Side-chain preferences of a nanobody designed against 3-phosphoglycerate kinase

A loop proline beside a patch of arginine-rich strands marks the site addressed here on 3-phosphoglycerate kinase from Gammaproteobacteria. The binder is a 119-residue nanobody, and numbering is sequential along each chain rather than by an antibody scheme. All structures and binding effects are computed, not measured, and may be mistaken.

Target sequence: MKKIITLLALLSPLAVQAFPFDVEKELNGTEINIQTLDLGDNTASVTLTNYGEVDTICRVRFRNGPEVPRVRQATLAAGETANLVVTFSSMVIRMRVNVDCKQNI

Starting design: QWQLVESGGGLVQAGGSLRLSCTASGFTFSNFDMGWYRQTAGNEREWVAFIYTDGNAIYADSVKGRFTISRDNAKNTVYLQMNSLKPEDTAVYYCAAQPVRGFSEDIYWGQGTPVTVSS

Modelled complex:
């Protein structure tokens, strides 16, 4: 039985097909790292990290085809990270993501 | 000015077929995802079929296997082939265009084309 547990960990969903992300960004001179991840169950994650020195405000729009878009906002001080998560009700074939950031002054 | 012009709606008997067309102008068609939505009286508009700029298509469960969306970028036209029609498919059908880029939440809507499926 213990062998099965170890094997299941090695077979974890790392082999599960992720839906592709199409990311468009307008950072307006801010220094933001953007990472995307398919979390399964029609759920997408966008992680924003401010590796710059200026306070930043970002808007993120998630689109799954015909569904109503989901919009999230984050304010990020220097070095701060935000994790934005959305879940759609229909199967995700392709996730379109738009990121707009500017200095928070 | 952008425009979406739908055609091909009408009256059809259950089990029949219709082909809807939507011709676009006033924007770069190949930069837009396209869709068909429908609305019955007293209800919210619902999506039916959606086609990405690369031709990959998705469908609502209620129409899978019966409806086919396609696009012809050279003709700025999106199509909906509707087969095995049921009375439940009776609705006003709307063409929609969604920009792939930018932050506009605008969806470009056509005027709608009525479809009636008689039993």
């Amino acid at each position: 039985m213990k062998k099965i547990i170890t094997l299941l960990a090695l077979l974890s969903p790392l082999a599960v097909q992720a839906f592709p992300f199409d990311v468009e960004k307008e950072l307006n001179g801010t220094e933001i790292n953007i990472q995307t991840l398919d979390l399964g169950d029609n759920t997408a994650s966008v992680t924003l990290t401010n590796y710059g020195e200026v306070d930043t405000i970002c808007r993120v729009r998630f689109r799954n085809g015909p569904e109503v878009p989901r919009v999230r906002q984050a304010t990020l001080a220097a070095g701060e990270t935000a994790n934005l998560v959305v879940t759609f009700s229909s199967m995700v074939i392709r996730m379109r993501v738009n990121v707009d950031c500017k200095q928070n002054i | 000015q952008w425009q979406l012009v739908e055609s091909g709606g009408g009256l059809v008997q259950a089990g029949g077929s219709l082909r809807l067309s939507c011709t676009a102008s006033g924007f770069t068609f190949s930069n837009f995802d396209m869709g068909w939505y429908r609305q019955t009286a007293g209800n919210e508009r619902e999506w039916v079929a959606f086609i990405y700029t690369d031709g990959n298509a998705i469908y609502a469960d209620s129409v899978k296997g019966r409806f086919t969306i396609s696009r012809d970028n050279a003709k700025n036209t999106v199509y909906l082939q509707m087969n095995s029609l049921k009375p439940e498919d009776t609705a006003v059908y709307y063409c929609a265009a969604q920009p792939v880029r930018g932050f506009s939440e605008d969806i470009y809507w056509g005027q709608g084309t009525p479809v009636t499926v008689s039993s």

In the starting design, which is the first lead, binder Tyr37, Trp47 and Phe50 surround target Pro66. Binder Asp33 in CDR1 forms salt bridges with target Arg63 and Arg96, and Asp54 in CDR2 pairs with target Arg94. CDR3 lies against the strands, where its backbone hydrogen-bonds to target Arg61 and Arg63. All substitutions are in the binder.

(1) The F50W/R101L mutant shows essentially unchanged predicted binding. Trp50 in CDR2 covers target Gly65 and Pro66 as phenylalanine does. Leu101 in CDR3 rests against target Glu24 but cannot form arginine's salt bridge, while the backbone of binder Gly102 switches its hydrogen bond from target Arg61 to Glu24. Gains and losses may offset each other, and the starting design remains the lead.

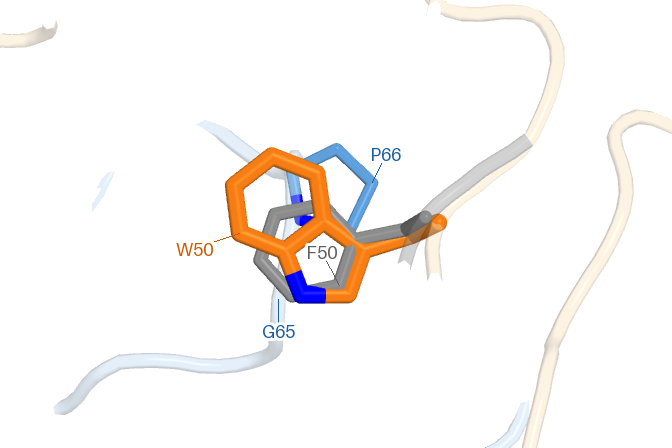
F50W beside target Gly65 and Pro66, with the old side chain gray, the new one orange and target residues blue. These views use one predicted model apiece and draw its polar contacts as dashes; the text goes by what most predictions agree on, which may be fewer bonds.

(2) The Y52Q mutant is expected to bind about as well as the current lead. Tyr52 in CDR2 lies against target Gly65 and Arg94, whereas glutamine hydrogen-bonds to target Arg96. The salt bridges from binder Asp33 to target Arg96 and from binder Asp54 to target Arg94 disappear, but new CDR3 contacts with target Arg63 and Pro69 may compensate. The substitution is not kept.

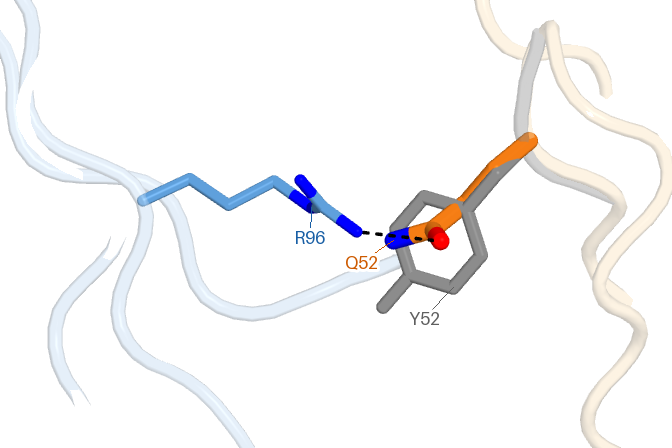
Y52Q beside target Arg96, with the old binder superimposed on the new pose.

(3) For D33Q/Q98W, the predicted effect on binding is unfavorable. Neutral Gln33 loses the salt bridges to target Arg63 and Arg96 and finds no stable partner. In CDR3, Trp98 gives up glutamine's hydrogen bond to target Arg63 and lies against the target loop at Gly65, Pro66 and Glu67. The nanobody shifts on the site. Lost charge, added bulk or both could be responsible, and the lead stands.

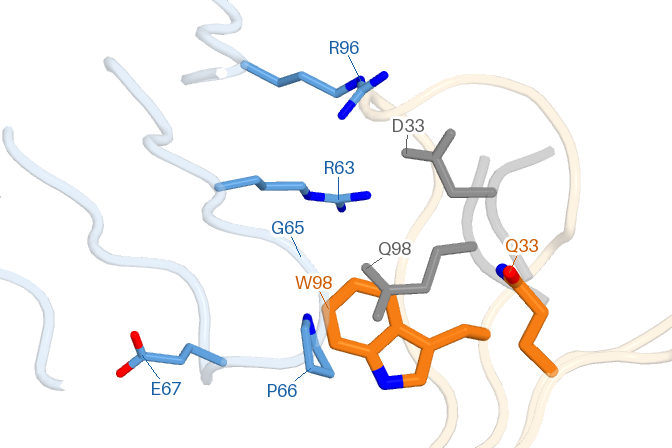
Q98W and D33Q with target Arg63, Gly65, Pro66, Glu67 and Arg96.

(4) The V100W/R101H mutant shows modelled binding similar to that of the current lead. In CDR3, Trp100 keeps valine's contact with target Arg96 and extends to Asp22 and Glu24, while His101 replaces the salt bridge to target Glu24 with a hydrogen bond. Framework Tyr37 loses its hold on target Pro66, which may cancel any benefit of the larger ring. Neither substitution is retained.

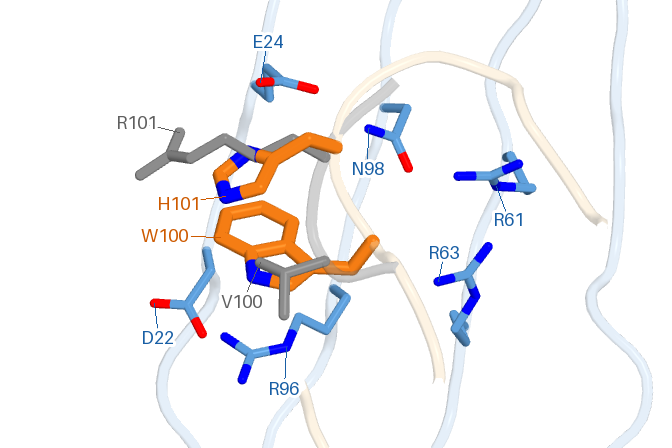
V100W and R101H with target Asp22, Glu24, Arg96 and Asn98.

(5) The F103K/E105G mutant is predicted to bind about as tightly as the current lead. Phe103 in CDR3 covers target Arg59, Asn98, Val99 and Asp100; lysine instead forms salt bridges with target Glu26 and Asp100, apparently trading packing for charge pairing. Binder position 105 only grazes the target before and after. Binder Tyr37 again parts from target Pro66, and the lead is unchanged.

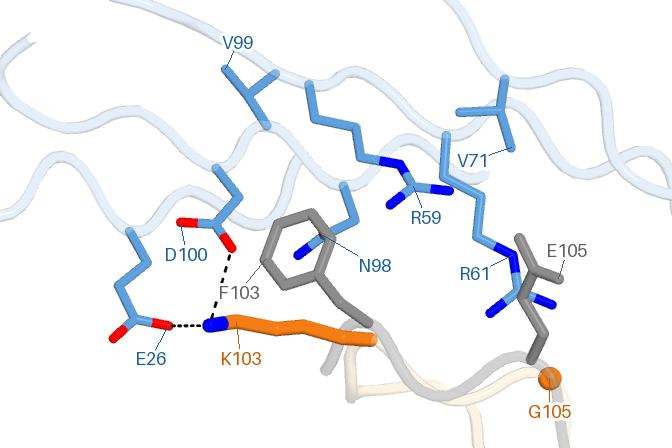
F103K and E105G with target Glu26, Arg59, Arg61, Val71 and Asp100.

(6) For F50T/E105Y, the computed effect on binding is strongly unfavorable, and the pair is discarded. The mutant cannot be placed reliably on the target, so its contacts are unknown. Threonine removes the ring that covers target Gly65 and Pro66, and tyrosine adds bulk where binder Glu105 only brushes target Val71. Lost loop packing is a plausible cause, but the substitutions are not tested separately.

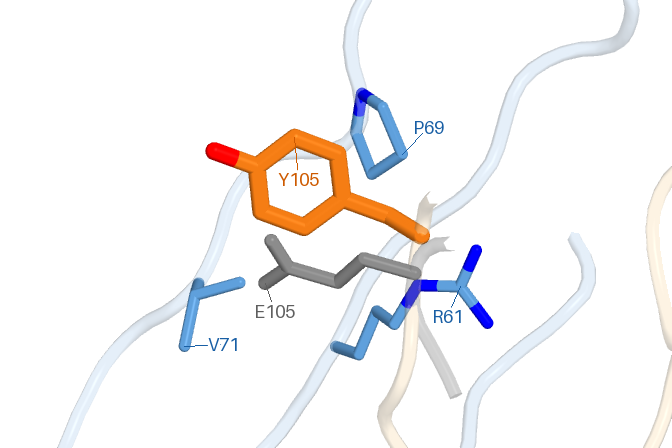
E105Y with target Arg61, Pro69 and Val71.

(7) The D33S/P99L mutant shows greatly reduced predicted binding and has no dependable bound model. In the lead, binder Asp33 pairs with target Arg63 and Arg96, and the backbone of Pro99 in CDR3 hydrogen-bonds to the same Arg63. Serine lacks the charge, and leucine lacks the ring that restrains the backbone, so either might unsettle this region. Neither is carried forward.

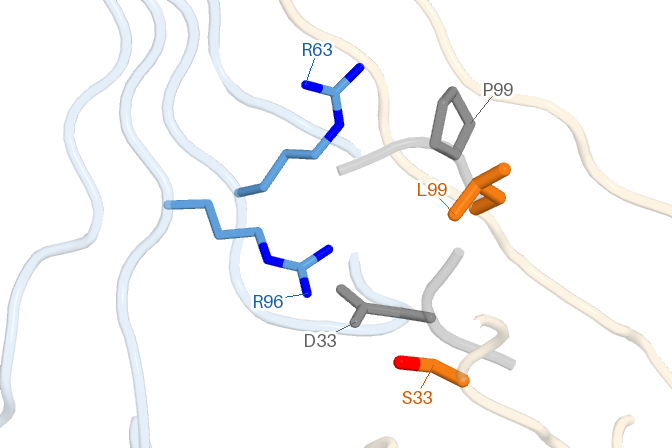
D33S and P99L with target Arg63 and Arg96.

(8) The Q98D/G102S mutant is expected to bind less tightly than the current lead. Binder Asp98 gains a salt bridge to target Arg63 while binder Asp33 loses its own, suggesting that the carboxylates compete. Ser102 in CDR3 lacks glycine's backbone hydrogen bond to target Arg61, and binder Tyr37 leaves target Pro66. Each of these losses is tolerated in an earlier mutant, so none clearly explains the decline. The lead stands.

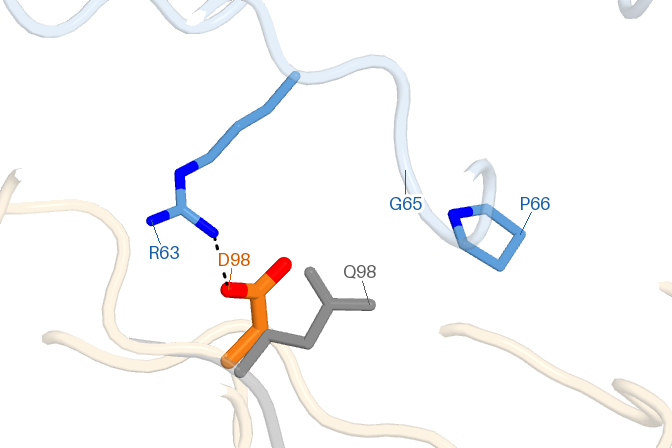
Q98D with target Arg63, Gly65 and Pro66.

(9) For D33W, the predicted effect on binding is unfavorable. Tryptophan lies against target Arg63 and Arg96 but cannot balance their charge as aspartate does. CDR2 contacts also change, with binder Asp54 losing target Arg94 and binder Ile58 losing target Ile93. This single substitution suggests that aromatic packing is a poor replacement for a carboxylate between these arginines. Asp33 stays.

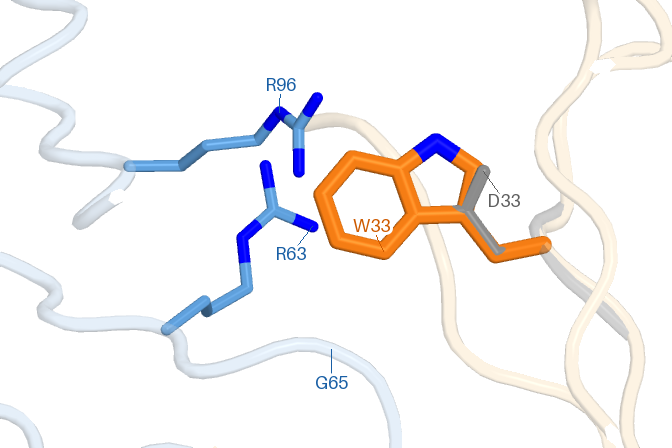
D33W with target Arg63, Gly65 and Arg96, with the old binder superimposed on the new pose.

(10) The F103M mutant shows improved predicted binding. Met103 in CDR3 keeps phenylalanine's contacts with target Arg59, Asn98, Val99 and Asp100 and also reaches target Arg61. A flexible, unbranched hydrophobic side chain may fit among the long side chains of these strands better than a rigid ring does. This mutant becomes the current lead.

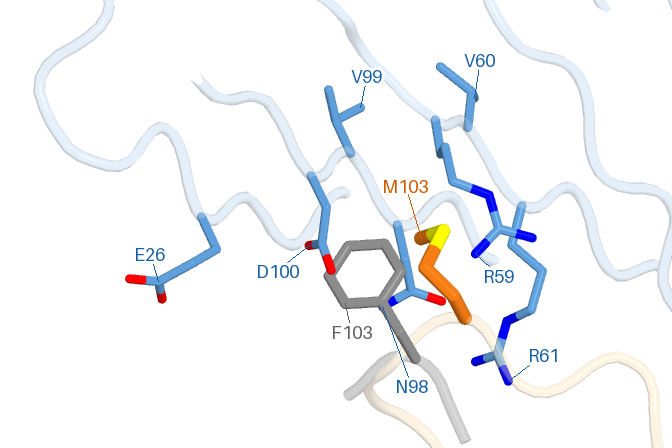
F103M with target Arg59, Arg61, Asn98, Val99 and Asp100.

(11) The D33W/M103E mutant is predicted to bind far less tightly than the current lead, and its position on the target is uncertain. D33W, already unfavorable alone, removes the charge that pairs with target Arg63 and Arg96. M103E puts a carboxylate where methionine contacts target Asp100 as well as Arg59 and Arg61, so repulsion or the cost of burying a charge may contribute. Both are dropped.

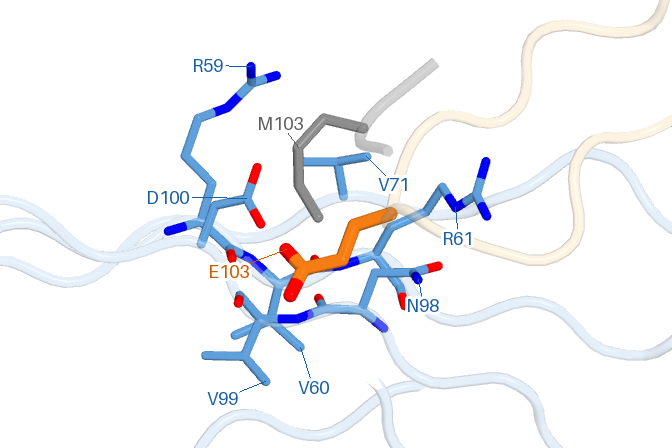
M103E superimposed on the earlier design's pose, with target Arg59, Arg61, Asn98 and Asp100.

(12) For N56I/I107F, the computed effect on binding is favorable. Position 56 in CDR2 only skims target Arg94 as either asparagine or isoleucine. In CDR3, Phe107 keeps isoleucine's contact with target Val68 and adds Pro69. Aromatic rings often sit well against proline, which offers a possible explanation, although neither substitution is isolated. Both enter the current lead.

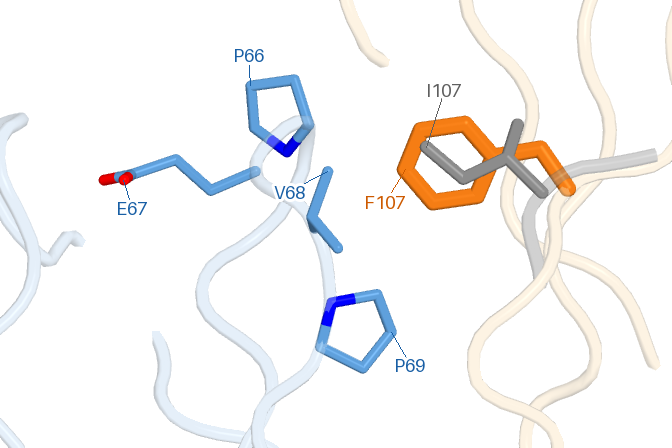
I107F with target Pro66, Glu67, Val68 and Pro69.

(13) The D33I/F107Y mutant shows sharply reduced predicted binding and yields no trustworthy pose. Isoleucine puts a nonpolar group where aspartate pairs with target Arg63 and Arg96, and tyrosine adds a hydroxyl to the ring facing target Val68 and Pro69. The result agrees with the other replacements of binder Asp33 but says little about the hydroxyl itself. The lead is unchanged.

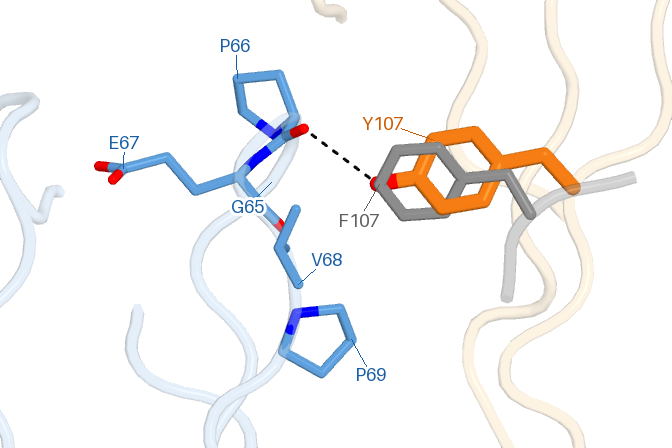
F107Y with the target segment from Gly65 to Pro69.

(14) The Q98N/M103F mutant is expected to bind more weakly than the current lead. The shorter binder Asn98 still hydrogen-bonds to target Arg63 but loses the bond that glutamine makes in this lead to the backbone of target Gly65. Binder Phe103 touches the same residues as methionine, so contacts alone do not distinguish them, although the reversion undoes an earlier gain. Neither substitution is kept.

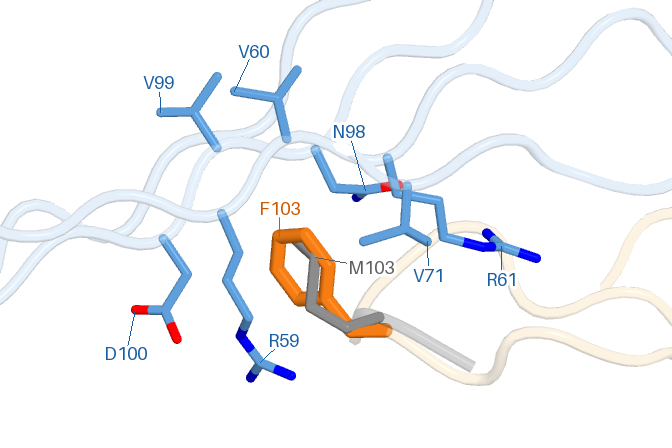
M103F with target Arg59, Val60, Arg61, Asn98, Val99 and Asp100.

(15) For F50N/F107L, the predicted effect on binding is strongly unfavorable. Binder Asn50 still touches target Pro66 but no longer covers Gly65, and binder Leu107 loses target Val68 and Pro69 without finding a lasting alternative. The backbone hydrogen bond from binder Pro99 to target Arg61 also goes. Together, the smaller side chains appear to leave the target loop poorly covered, and the lead stands.

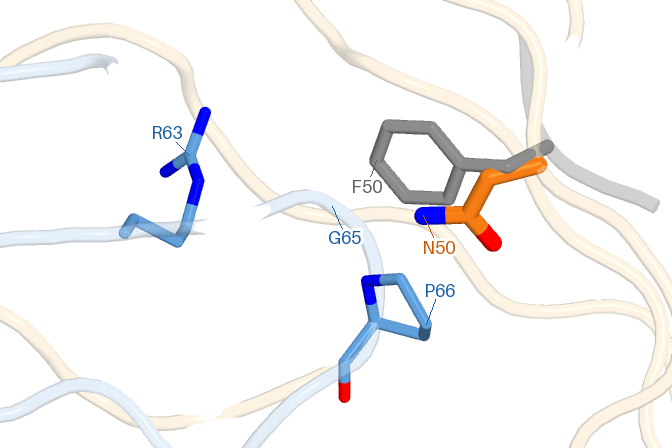
F50N with target Arg63, Gly65 and Pro66.

(16) The Y52F/Q98A mutant shows improved modelled binding. Binder Phe52 stays against target Gly65 and Arg94 without tyrosine's hydrogen bond to the Arg94 backbone. Binder Ala98 still touches target Arg63 but gives up hydrogen bonds to it and to Gly65. Binder Phe107 now reaches target Arg63, and binder Asp33 adds packing against target Arg96, while binder Arg101 loses its salt bridge to target Glu24. Closer packing may outweigh the lost polar contacts, though the share of each substitution is unknown. Both are kept.

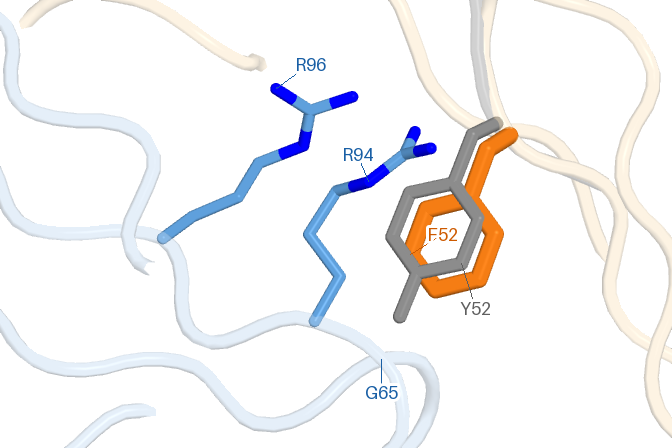
Y52F with target Gly65, Arg94 and Arg96.

The best design combines Y52F, N56I, Q98A, F103M and I107F. It is predicted to bind far better than the starting design, and its interface is modelled with confidence.

Final design: QWQLVESGGGLVQAGGSLRLSCTASGFTFSNFDMGWYRQTAGNEREWVAFIFTDGIAIYADSVKGRFTISRDNAKNTVYLQMNSLKPEDTAVYYCAAAPVRGMSEDFYWGQGTPVTVSS

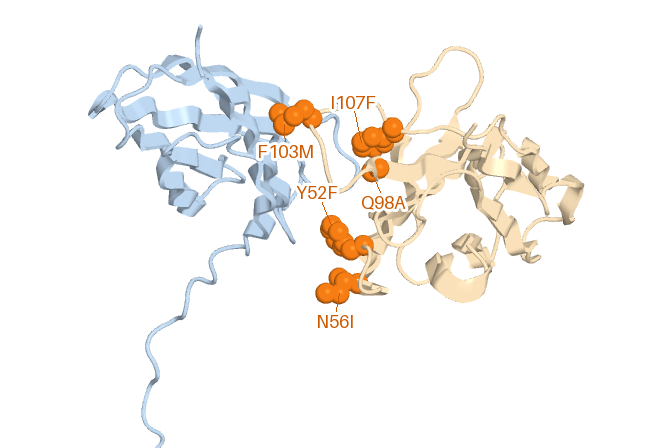
The final complex, with the target pale blue, the binder pale orange and side chains that differ from the start as orange spheres.

The predictions favor a binder that meets this target's arginines with well-placed carboxylates and its proline loop with aromatic rings. Binder Asp33 pairs with target Arg63 and Arg96, and every mutant replacing it fares worse, although only D33W is tested alone. Binder Asp54, never substituted, pairs with target Arg94. Binder Tyr37, Trp47, Phe50 and Phe107 enclose target Pro66, with Phe52 against the adjacent target Gly65. Tryptophan also appears acceptable at position 50.

Along the strands, the favored CDR3 hydrogen-bonds through its backbone to target Arg61, Arg63 and Asn98 and carries a flexible hydrophobic methionine at position 103. Alanine is favored at binder position 98 when paired with Phe52, whereas tryptophan, aspartate and asparagine there occur only in unfavorable pairs. Binder positions 100 and 101 tolerate the substitutions tried. The predictions argue against removing the charge at position 33, exchanging the rings at 50 and 107 for smaller side chains, or assuming that an added salt bridge or hydrogen bond will improve a design.